The binder covered a surface where strands meet a helix on the ribosomal protein S18 acetylase RimI-like enzyme from Pseudomonadota. Nonpolar side chains formed the middle of this patch, and charged and polar ones lined its edges.

Target sequence: MDILPASFAHASQIAQLHWASWAATYGDVLTPDYLAHTAPAERQRIWAERLAAPAADQVVLVAEHAGEVAGFSCLYLARHEEWGSYLDNLHVAARWQGQAIGQRLLRAAAQVCEVRYPGLGLYLLVNQTNERAQRFYQANGAHNAQDSVWHAPDGSTVPTFIFRWPRASTLTRS

Starting sequence of the 66-residue minibinder: DPVVLLYLNEEQARRYLERLAGRSRRRKRRMYRAIRRFLRRFAGIFSPEFIELVYAEARRLGFAKS

In silico complex, binder last:
């Protein structure tokens, strides 16, 4: 299994994984109608656009095995002056979970941050009800910096925490 | 992870390799093998000049003694 930059050829698999991850994790957060009827086509369109014309600060990585996308991350470099680079997505397909792929993706994203912006860290928003993700990030050295909200695509306002690493080196060590 | 090489300019690549050179001999050898495998497998994505730079820096820093 290799970690490599996403290309347009990965867009459909990333979109499917993103939707599947939301359906599995955010069923109590996002409306069922949105998840069932809007999100699949919406995710396909968004990822096609993002990977057809990537922004200069966009870093999308995939973990790939034999043409299959096992997981992906989406990072925006130096998005916040104080908190550093924004980790927008980190998802691993259900059948690939338990193999440290999420940790590999997180570490790879942090390596890019550290080299490109050595004085900055990373941050993300995690839903307040997503205790599994919170434990994962905290085990990797993140701290809960403050409350925030996510204005979700179904129109809901979702309570989140901002988790951050003040330095990317916390993640890249070893 | 060797994927980071795709996001580095020449100066950043030298610093990356210098950081790796500070690791234990066993870890240096393992990391260099991963870098070589990645560069061979994905050579078409890198400029030939960048590949040559990485190999030259690896020799200068003592990685090539694996």
């Amino acid at each position: 299994m290799d970690i490599l930059p996403a290309s347009f050829a990965h867009a459909s698999q990333i979109a499917q994984l993103h939707w599947a991850s939301w359906a599995a994790t955010y069923g109590d957060v996002l409306t069922p109608d949105y998840l069932a009827h809007t999100a699949p086509a919406e995710r396909q369109r968004i990822w096609a656009e993002r990977l057809a014309a990537p922004a200069a600060d966009q870093v999308v990585l995939v973990a790939e095995h034999a043409g299959e996308v096992a997981g992906f991350s989406c990072l925006y470099l130096a998005r916040h002056e104080e908190w550093g680079s924004y980790l927008d997505n980190l998802h691993v397909a259900a059948r690939w979970q338990g193999q440290a792929i999420g940790q590999r993706l997180l570490r790879a994203a942090a390596q890019v941050c550290e080299v490109r912006y050595p004085g900055l860290g990373l941050y993300l928003l995690v839903n307040q009800t997503n205790e599994r993700a919170q434990r994962f990030y905290q085990a990797n050295g993140a701290h809960n910096a403050q409350d925030s909200v996510w204005h979700a695509p179904d129109g809901s306002t979702v309570p989140t925490f901002i988790f951050r690493w003040p330095r990317a080196s916390t993640l890249t060590r070893s | 992870d060797p994927v980071v090489l795709l996001y580095l300019n020449e100066e950043q690549a030298r610093r990356y390799l210098e950081r790796l050179a500070g690791r234990s001999r066993r870890r240096k050898r393992r990391m260099y093998r991963a870098i070589r495998r990645f560069l061979r497998r994905f050579a078409g994505i890198f400029s030939p000049e960048f590949i040559e730079l990485v190999y030259a820096e690896a020799r200068r820093l003592g990685f090539a003694k694996s």

At the start, the binder's first helix laid V3, V4, L6 and Y7 across target residues I3, L4, P5, V59, L61, Q111 and V112, with the second and third helices adding contacts alongside. All structures and outcomes were computed rather than measured, the effect of each edit being inferred from a predicted interface. Each trial modified the best design so far, termed the incumbent.

## Trial 1: Q12W and R27K

Binder Q12, in the second helix, rested against target V115, while binder R27, in the third, grazed target S174. Next to the incumbent, the variant with Q12W and R27K was predicted to bind worse, and it was discarded. It could not be placed reliably on the target. The bulky indole seemed a likelier cause than the conservative change to lysine, but the edits were not separated.

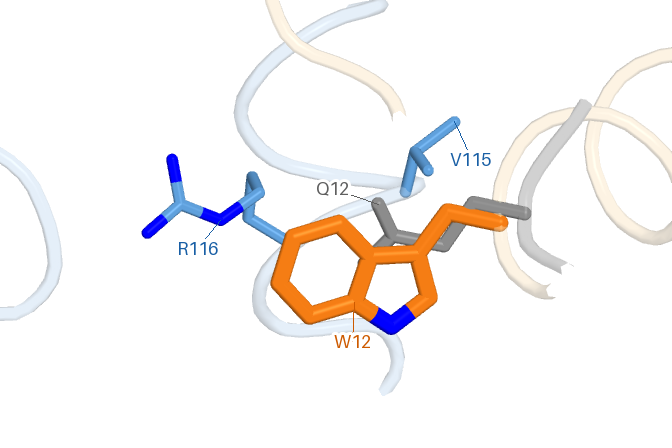
Q12W beside target V115 and R116, with the old side chain in gray, the new one in orange and target residues in blue. Each close-up shows one of several predicted models, with close polar atoms joined by dashes; the text counts only contacts that most of the models share.

## Trial 2: D1T

At the binder's N-terminus, D1 packed against target I3, formed a salt bridge with target R104 and hydrogen-bonded through its backbone to target Q111. The predicted consequence of D1T was weakened binding, so aspartate stayed. No dependable pose emerged. Threonine is uncharged, and losing the partner for the target's arginine was a plausible cause.

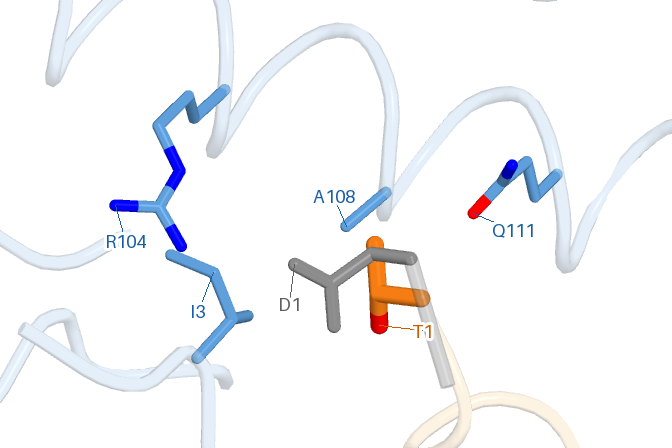
D1T with target I3, R104, A108 and Q111.

## Trial 3: R23Y and F42R

Binder R23, in a loop, only brushed target T172, whereas binder F42, in the third helix, lay against target L4. Together, R23Y and F42R brought a loss of predicted affinity and were dropped. The variant's position was uncertain. A charged side chain would be a poor match for the leucine that the phenyl ring had covered, although R23Y may also have contributed.

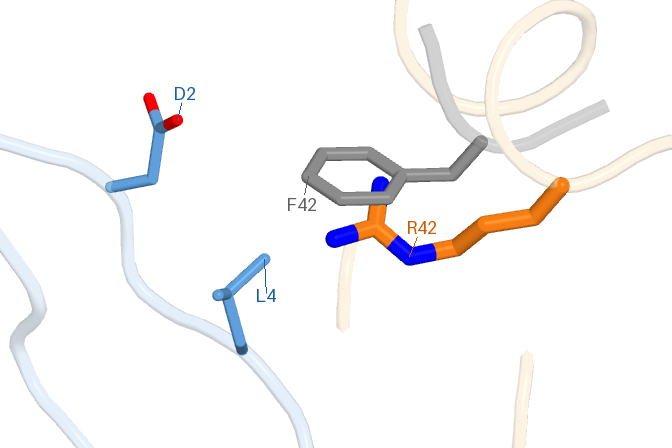
F42R with target D2 and L4.

## Trial 4: L8A and A21R

L8A shortened a binder loop residue that contacted target V115, and A21R lengthened a second-helix residue with no persistent target contact. Of the incumbent and this variant, the better predicted binder was the variant, and both edits were carried forward.

The new alanine only skimmed target V115, and the arginine found no lasting partner. Binder R19, R41 and F42 gained packing against target E114, L4 and P5, respectively, while binder V3 lost target P5 and binder V4 lost target V112. This suggested that the binder had resettled on the surface, though neither edit could be credited alone.

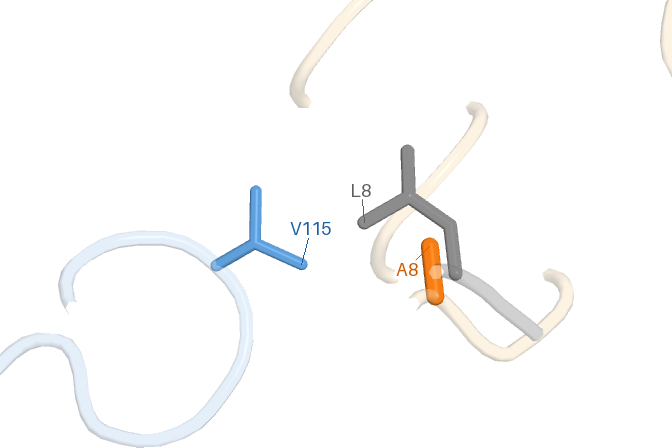
L8A with target V115.

## Trial 5: V3L and R41M

In the first helix, binder V3 sat against target I3, L4 and L61. In the third, binder R41 formed salt bridges with target D2 and E64 and touched target L4. Benchmarked against the incumbent, the variant with V3L and R41M ranked far lower for predicted binding and was rejected. It had no trustworthy pose. Leucine may have crowded a site fitted to valine, and methionine could not form the salt bridges, so either edit could have been responsible.

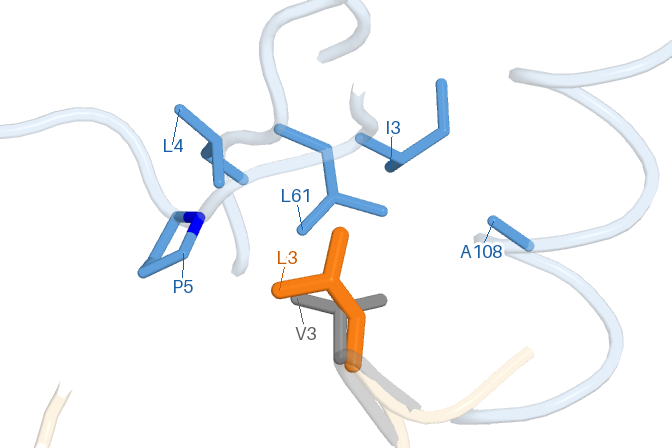
V3L laid onto the earlier design's pose, with target I3, L4, P5, L61 and A108.

## Trial 6: P2V

Binder P2 began the first helix and had no regular contact with the target. Next to the incumbent, the P2V variant was expected to bind far worse, and proline was retained. The bound arrangement was unresolved, and no direct contact of the proline explained the result. Because proline restricts the backbone and suits the start of a helix, it may have helped position the neighbouring binder residues D1 and V3.

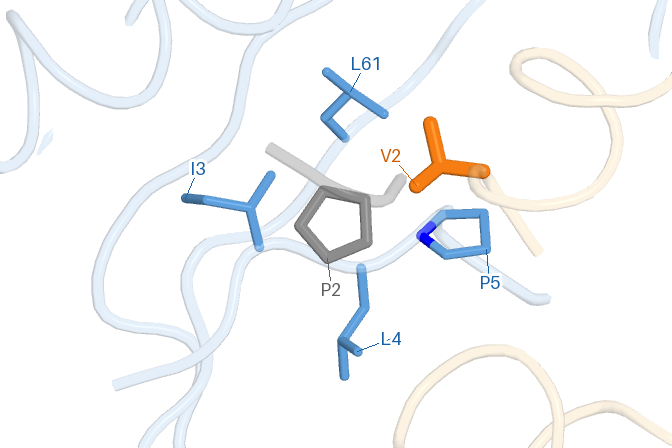
P2V laid onto the earlier design's pose, with target I3, L4, P5 and L61.

## Trial 7: R41F

R41F replaced the binder arginine that paired with target D2 and E64 and leaned on target L4. Its computed consequence was greatly weakened binding, and the incumbent stood. No reliable complex was obtained. A phenyl ring might cover a leucine but offers no charge to carboxylates, which suggested that this acidic edge favored a basic side chain.

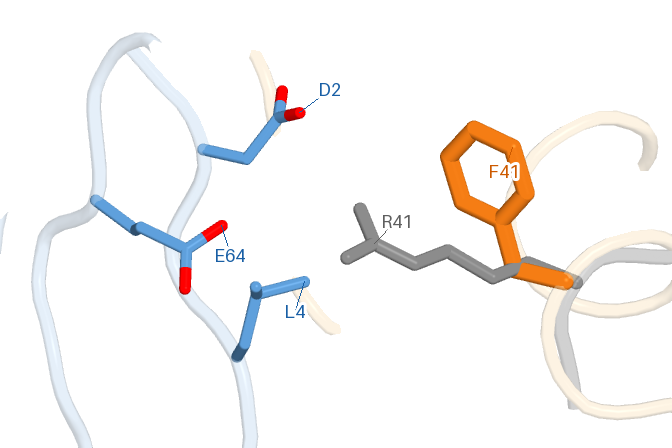
R41F laid onto the earlier design's pose, with target D2, L4 and E64.

## Trial 8: S66Q

S66, the binder's C-terminal loop residue, made no sustained contact with the target. S66Q left predicted affinity roughly at parity and was not adopted. Glutamine likewise engaged nothing on the target, as might be expected of a polar exchange at a free chain end.

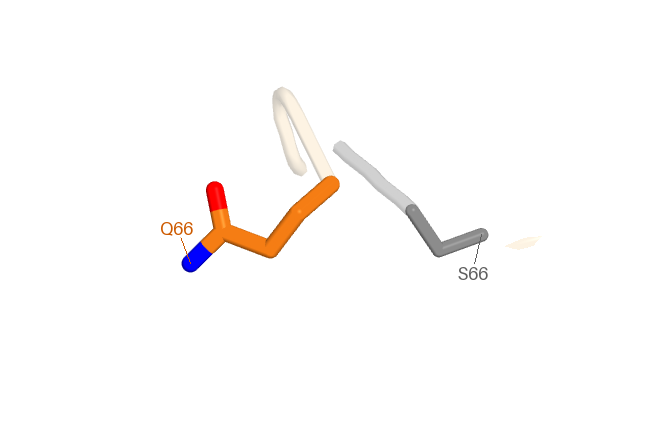
S66Q, with the old binder laid onto the new pose and no target residue near enough to draw.

## Trial 9: F38L and E57Q

Binder F38, in the third helix, lightly touched target I3 and L4, and binder E57, in the fourth, had no stable target partner. Of the incumbent and the variant with F38L and E57Q, the incumbent was by far the better predicted binder and remained in place. The variant could not be positioned with confidence. The sparse original contacts did not explain so large a loss or show which edit caused it.

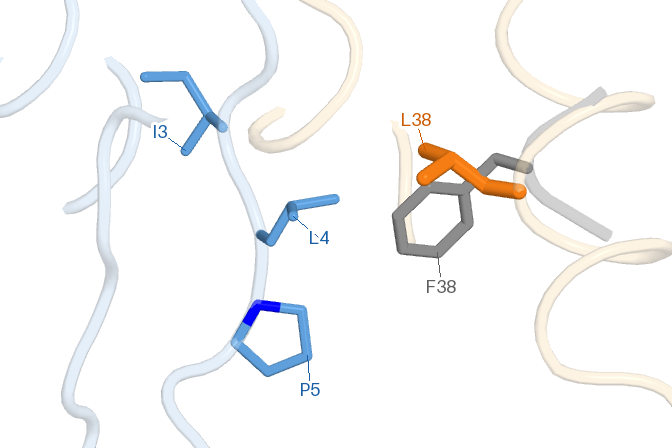
F38L laid onto the earlier design's pose, with target I3, L4 and P5.

## Trial 10: F38L and F46L

F38L, at the fringe of target I3 and L4, was next paired with F46L, in a binder loop outside the interface. Benchmarked against the incumbent, this variant ranked higher for predicted binding and replaced it.

Binder L38 kept the same glancing contacts, and binder L46 acquired none. Binder V3 regained target P5 in place of target L61, binder R19 stopped packing against target E114, and binder R41 lost its salt bridge to target D2. The smaller side chains may have repacked the binder itself. F38L was evidently tolerable in this setting, which pointed to E57Q, or its combination with F38L, as the problem in trial 9.

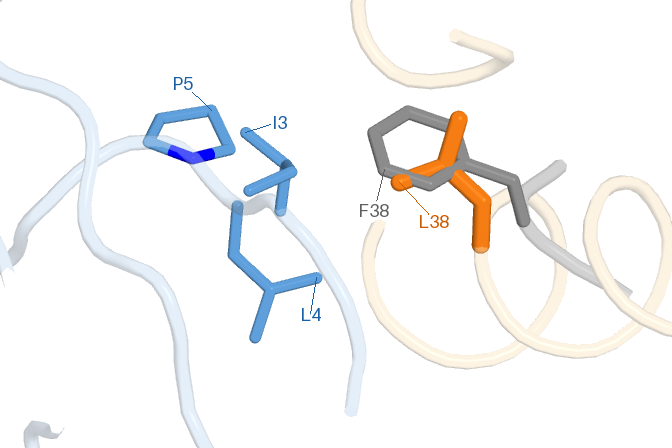
F38L with target I3, L4 and P5.

## Trial 11: P48K

Binder P48 lay in the fourth helix without any lasting target contact. P48K produced a gain in predicted affinity and joined the incumbent. The lysine also stayed out of the interface, so the contacts offered no explanation. An effect on the binder's backbone or surface charge was possible.

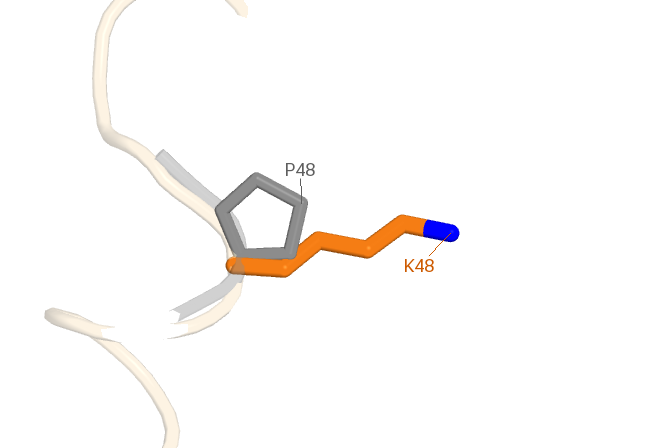
P48K, with no target residue near enough to draw.

## Trial 12: P2V and F42H

P2V, at the non-contacting start of the binder's first helix, was combined with F42H, whose original ring then rested on target P5. Next to the incumbent, the variant was predicted to bind far worse, and neither edit was kept.

The valine made no consistent contact, and the histidine only grazed target L4 and P5, although binder V4 and R41 gained packing against target V112 and L4, respectively. P2V alone had been very costly in trial 6 and may have sufficed here, but the smaller, more polar ring could have added to the loss.

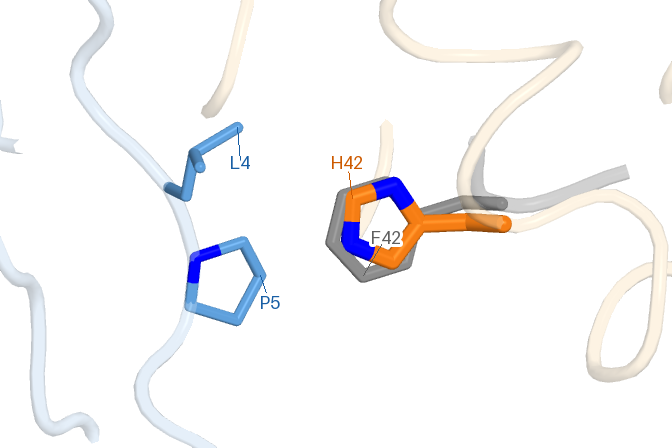
F42H with target L4 and P5.

## Trial 13: D1V

D1V put a nonpolar side chain in place of the binder aspartate that engaged target I3, R104 and Q111. The modelled consequence was much weaker binding, and the edit was rejected. No convincing pose was found. As with threonine, the likeliest inference was that the terminus needed a carboxylate opposite target R104.

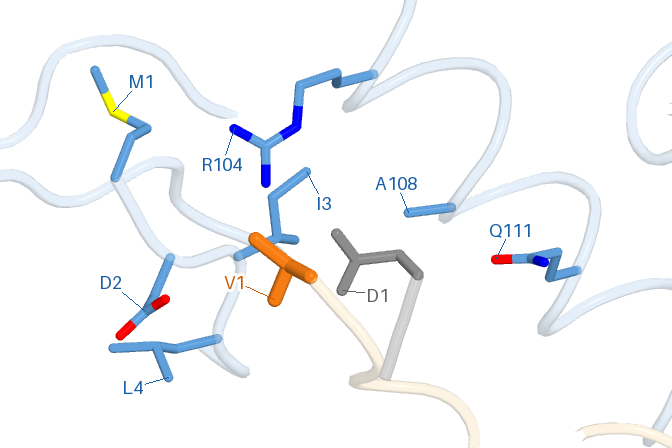
D1V laid onto the earlier design's pose, with target M1, D2, I3, L4, R104, A108 and Q111.

## Trial 14: R27E

R27E reversed the charge of a residue in the binder's third helix that by then had no persistent target contact. Of the two designs, the better predicted binder was the variant, which became the incumbent.

The glutamate found no target partner, and the salt bridge between binder R19 and target E114 disappeared, so the contacts did not account for the gain. Position 27 lay within a run of arginines and lysine, where an acidic residue may have eased repulsion and steadied the helix.

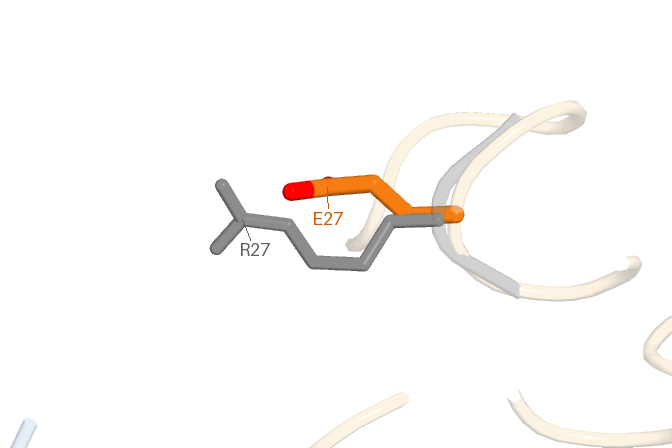
R27E, with no target residue near enough to draw.

## Trial 15: Y7A and F42Y

Binder Y7, in the first helix, spanned target P5, V59, L61 and V112, while binder F42 covered target L4 and P5. Benchmarked against the incumbent, the variant with Y7A and F42Y ranked far lower for predicted binding and was set aside. Its placement was unreliable. Removing the large ring from the middle of the nonpolar patch was the more probable cause, though the added hydroxyl at binder position 42 was not tested alone.

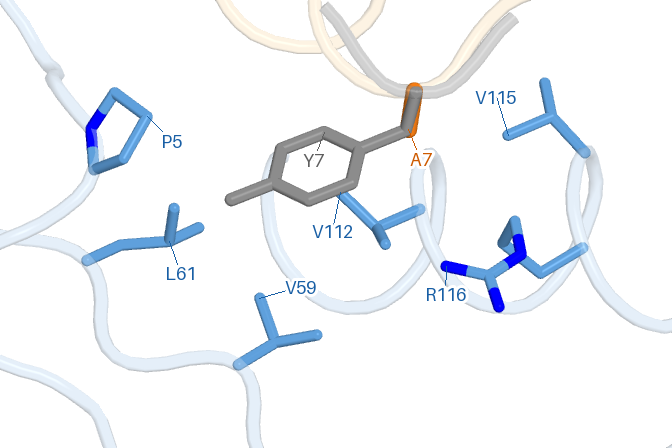
Y7A laid onto the earlier design's pose, with target P5, V59, L61, V112, V115 and R116.

## Trial 16: Y16W and F42H

Binder Y16, in the second helix, just reached target Q111, and binder F42 still lay over target L4 and P5. Next to the incumbent, the variant with Y16W and F42H was expected to bind worse and was not retained.

Tryptophan brushed target Q111 and V115, and histidine again made only slight contact with target L4 and P5. Binder V4 and R41 gained packing against target V112 and L4, respectively, and binder R19 recovered its salt bridge to target E114. The repeated loosening at position 42 suggested a preference for phenylalanine, without excluding a cost from Y16W.

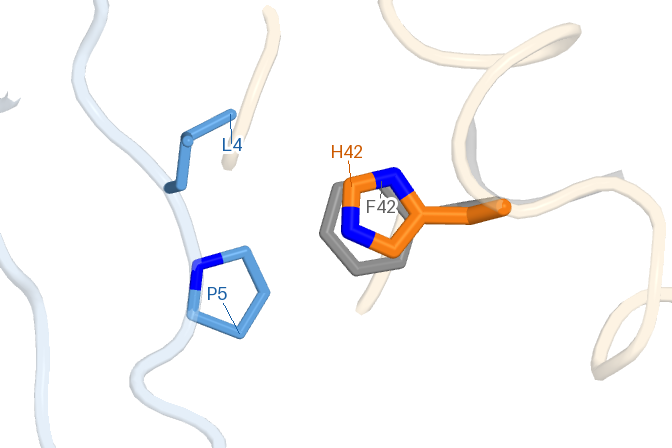
F42H with target L4 and P5.

## Trial 17: D1L and R41M

These edits replaced binder D1, which contacted target I3, R104 and Q111, and binder R41, which paired with target E64. D1L with R41M gave a large loss of predicted affinity, leaving the incumbent unchanged.

Leucine lay against target D2 instead, and methionine only skimmed target L4. Binder V3 shifted from target P5 to L61, and binder Q12 lost its hydrogen bond to the backbone of target V115. Binder Y16 gained packing against that valine and binder R19 paired with target E114, but these contacts apparently could not replace the salt bridges at the edited positions.

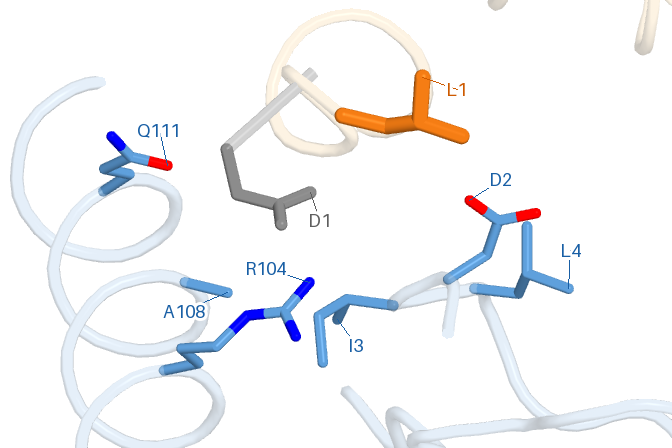
D1L with target D2, I3, L4, R104, A108 and Q111.

## Trial 18: V4L

Binder V4, in the first helix, packed against target Q111 and V115. Of the incumbent and the V4L variant, neither was clearly the better predicted binder, so valine stayed.

Leucine kept the same partners. Binder V3, A8 and R41 gained packing against target L61, V115 and L4, respectively, while binder D1 lost its hydrogen bond to target Q111 and binder Y7 lost target L61. The site seemed to accept the larger aliphatic group through adjustments that roughly cancelled.

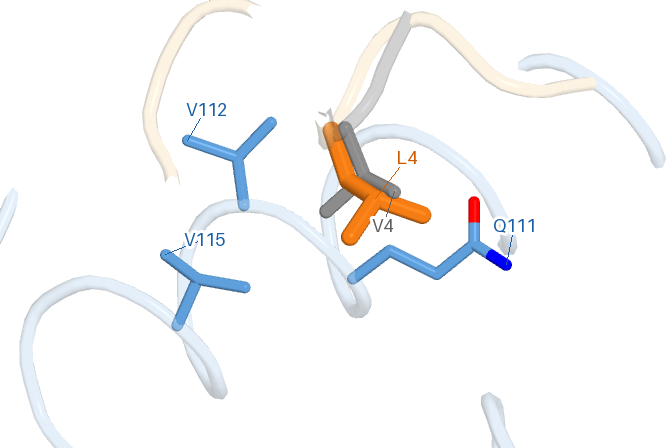
V4L with target Q111, V112 and V115.

## Trial 19: L20N and F50Y

Neither binder L20, in the second helix, nor binder F50, in the fourth, regularly touched the target. Benchmarked against the incumbent, the variant with L20N and F50Y ranked far lower for predicted binding and was discarded.

Asparagine remained outside the interface, tyrosine reached target H151, and binder F42 lost its packing against target L4. Both edits added polarity to hydrophobic positions and may have disturbed the binder's internal packing.

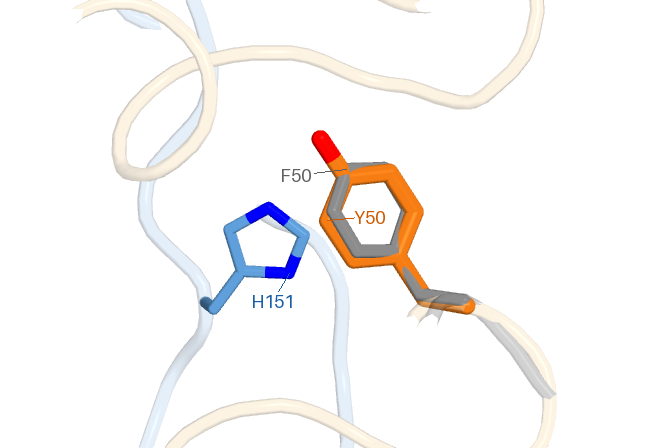
F50Y with target H151, the old binder being laid onto the new pose.

## The final design and the target's preferences

The best design overall was the incumbent from trial 14, which carried L8A, A21R, R27E, F38L, F46L and P48K and was predicted to bind far better than the starting design.

Final sequence: DPVVLLYANEEQARRYLERLRGRSRREKRRMYRAIRRLLRRFAGILSKEFIELVYAEARRLGFAKS

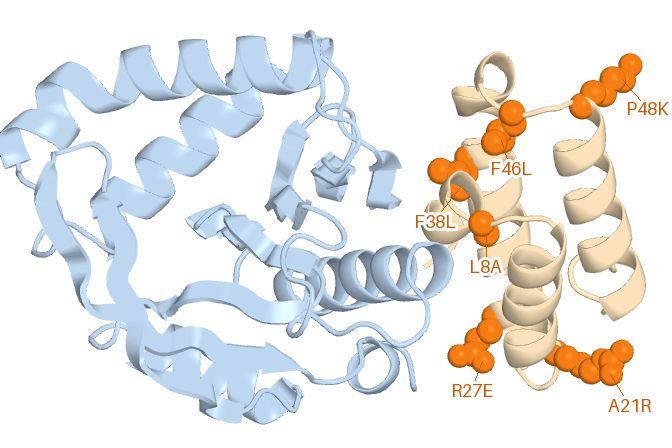
The whole final complex, with the target in pale blue, the binder in pale orange and the side chains that differ from the start as orange spheres.

The final interface was predicted with confidence, and its principal binder residues had all been present at the start. The accepted edits lay at its margins or beyond, and presumably acted by supporting or repositioning those residues.

In the middle of the site, the predictions favored nonpolar packing, with binder V3 on target I3, L4 and P5, binder L6 on target P5, and the aromatic binder Y7 across target P5, V59, L61 and V112. Binder position 4 accepted valine or leucine against target Q111 and V115, and position 42 fared best with phenylalanine over target L4 and P5. At the edges, they favored complementary polar groups, with binder D1 facing target R104, binder R37 and R41 facing target D2 and E64, and binder Q12 hydrogen-bonded to the backbone of target V115. The evidence for binder positions 3, 7, 12 and 42 came only from paired edits, and positions 6 and 37 were never varied.

The predictions argued most directly against removing the binder's charge at D1 or R41 and against replacing P2 with valine. Less directly, they disfavored truncating binder Y7, making position 42 more polar, or adding polarity to the hydrophobic pair at binder positions 20 and 50.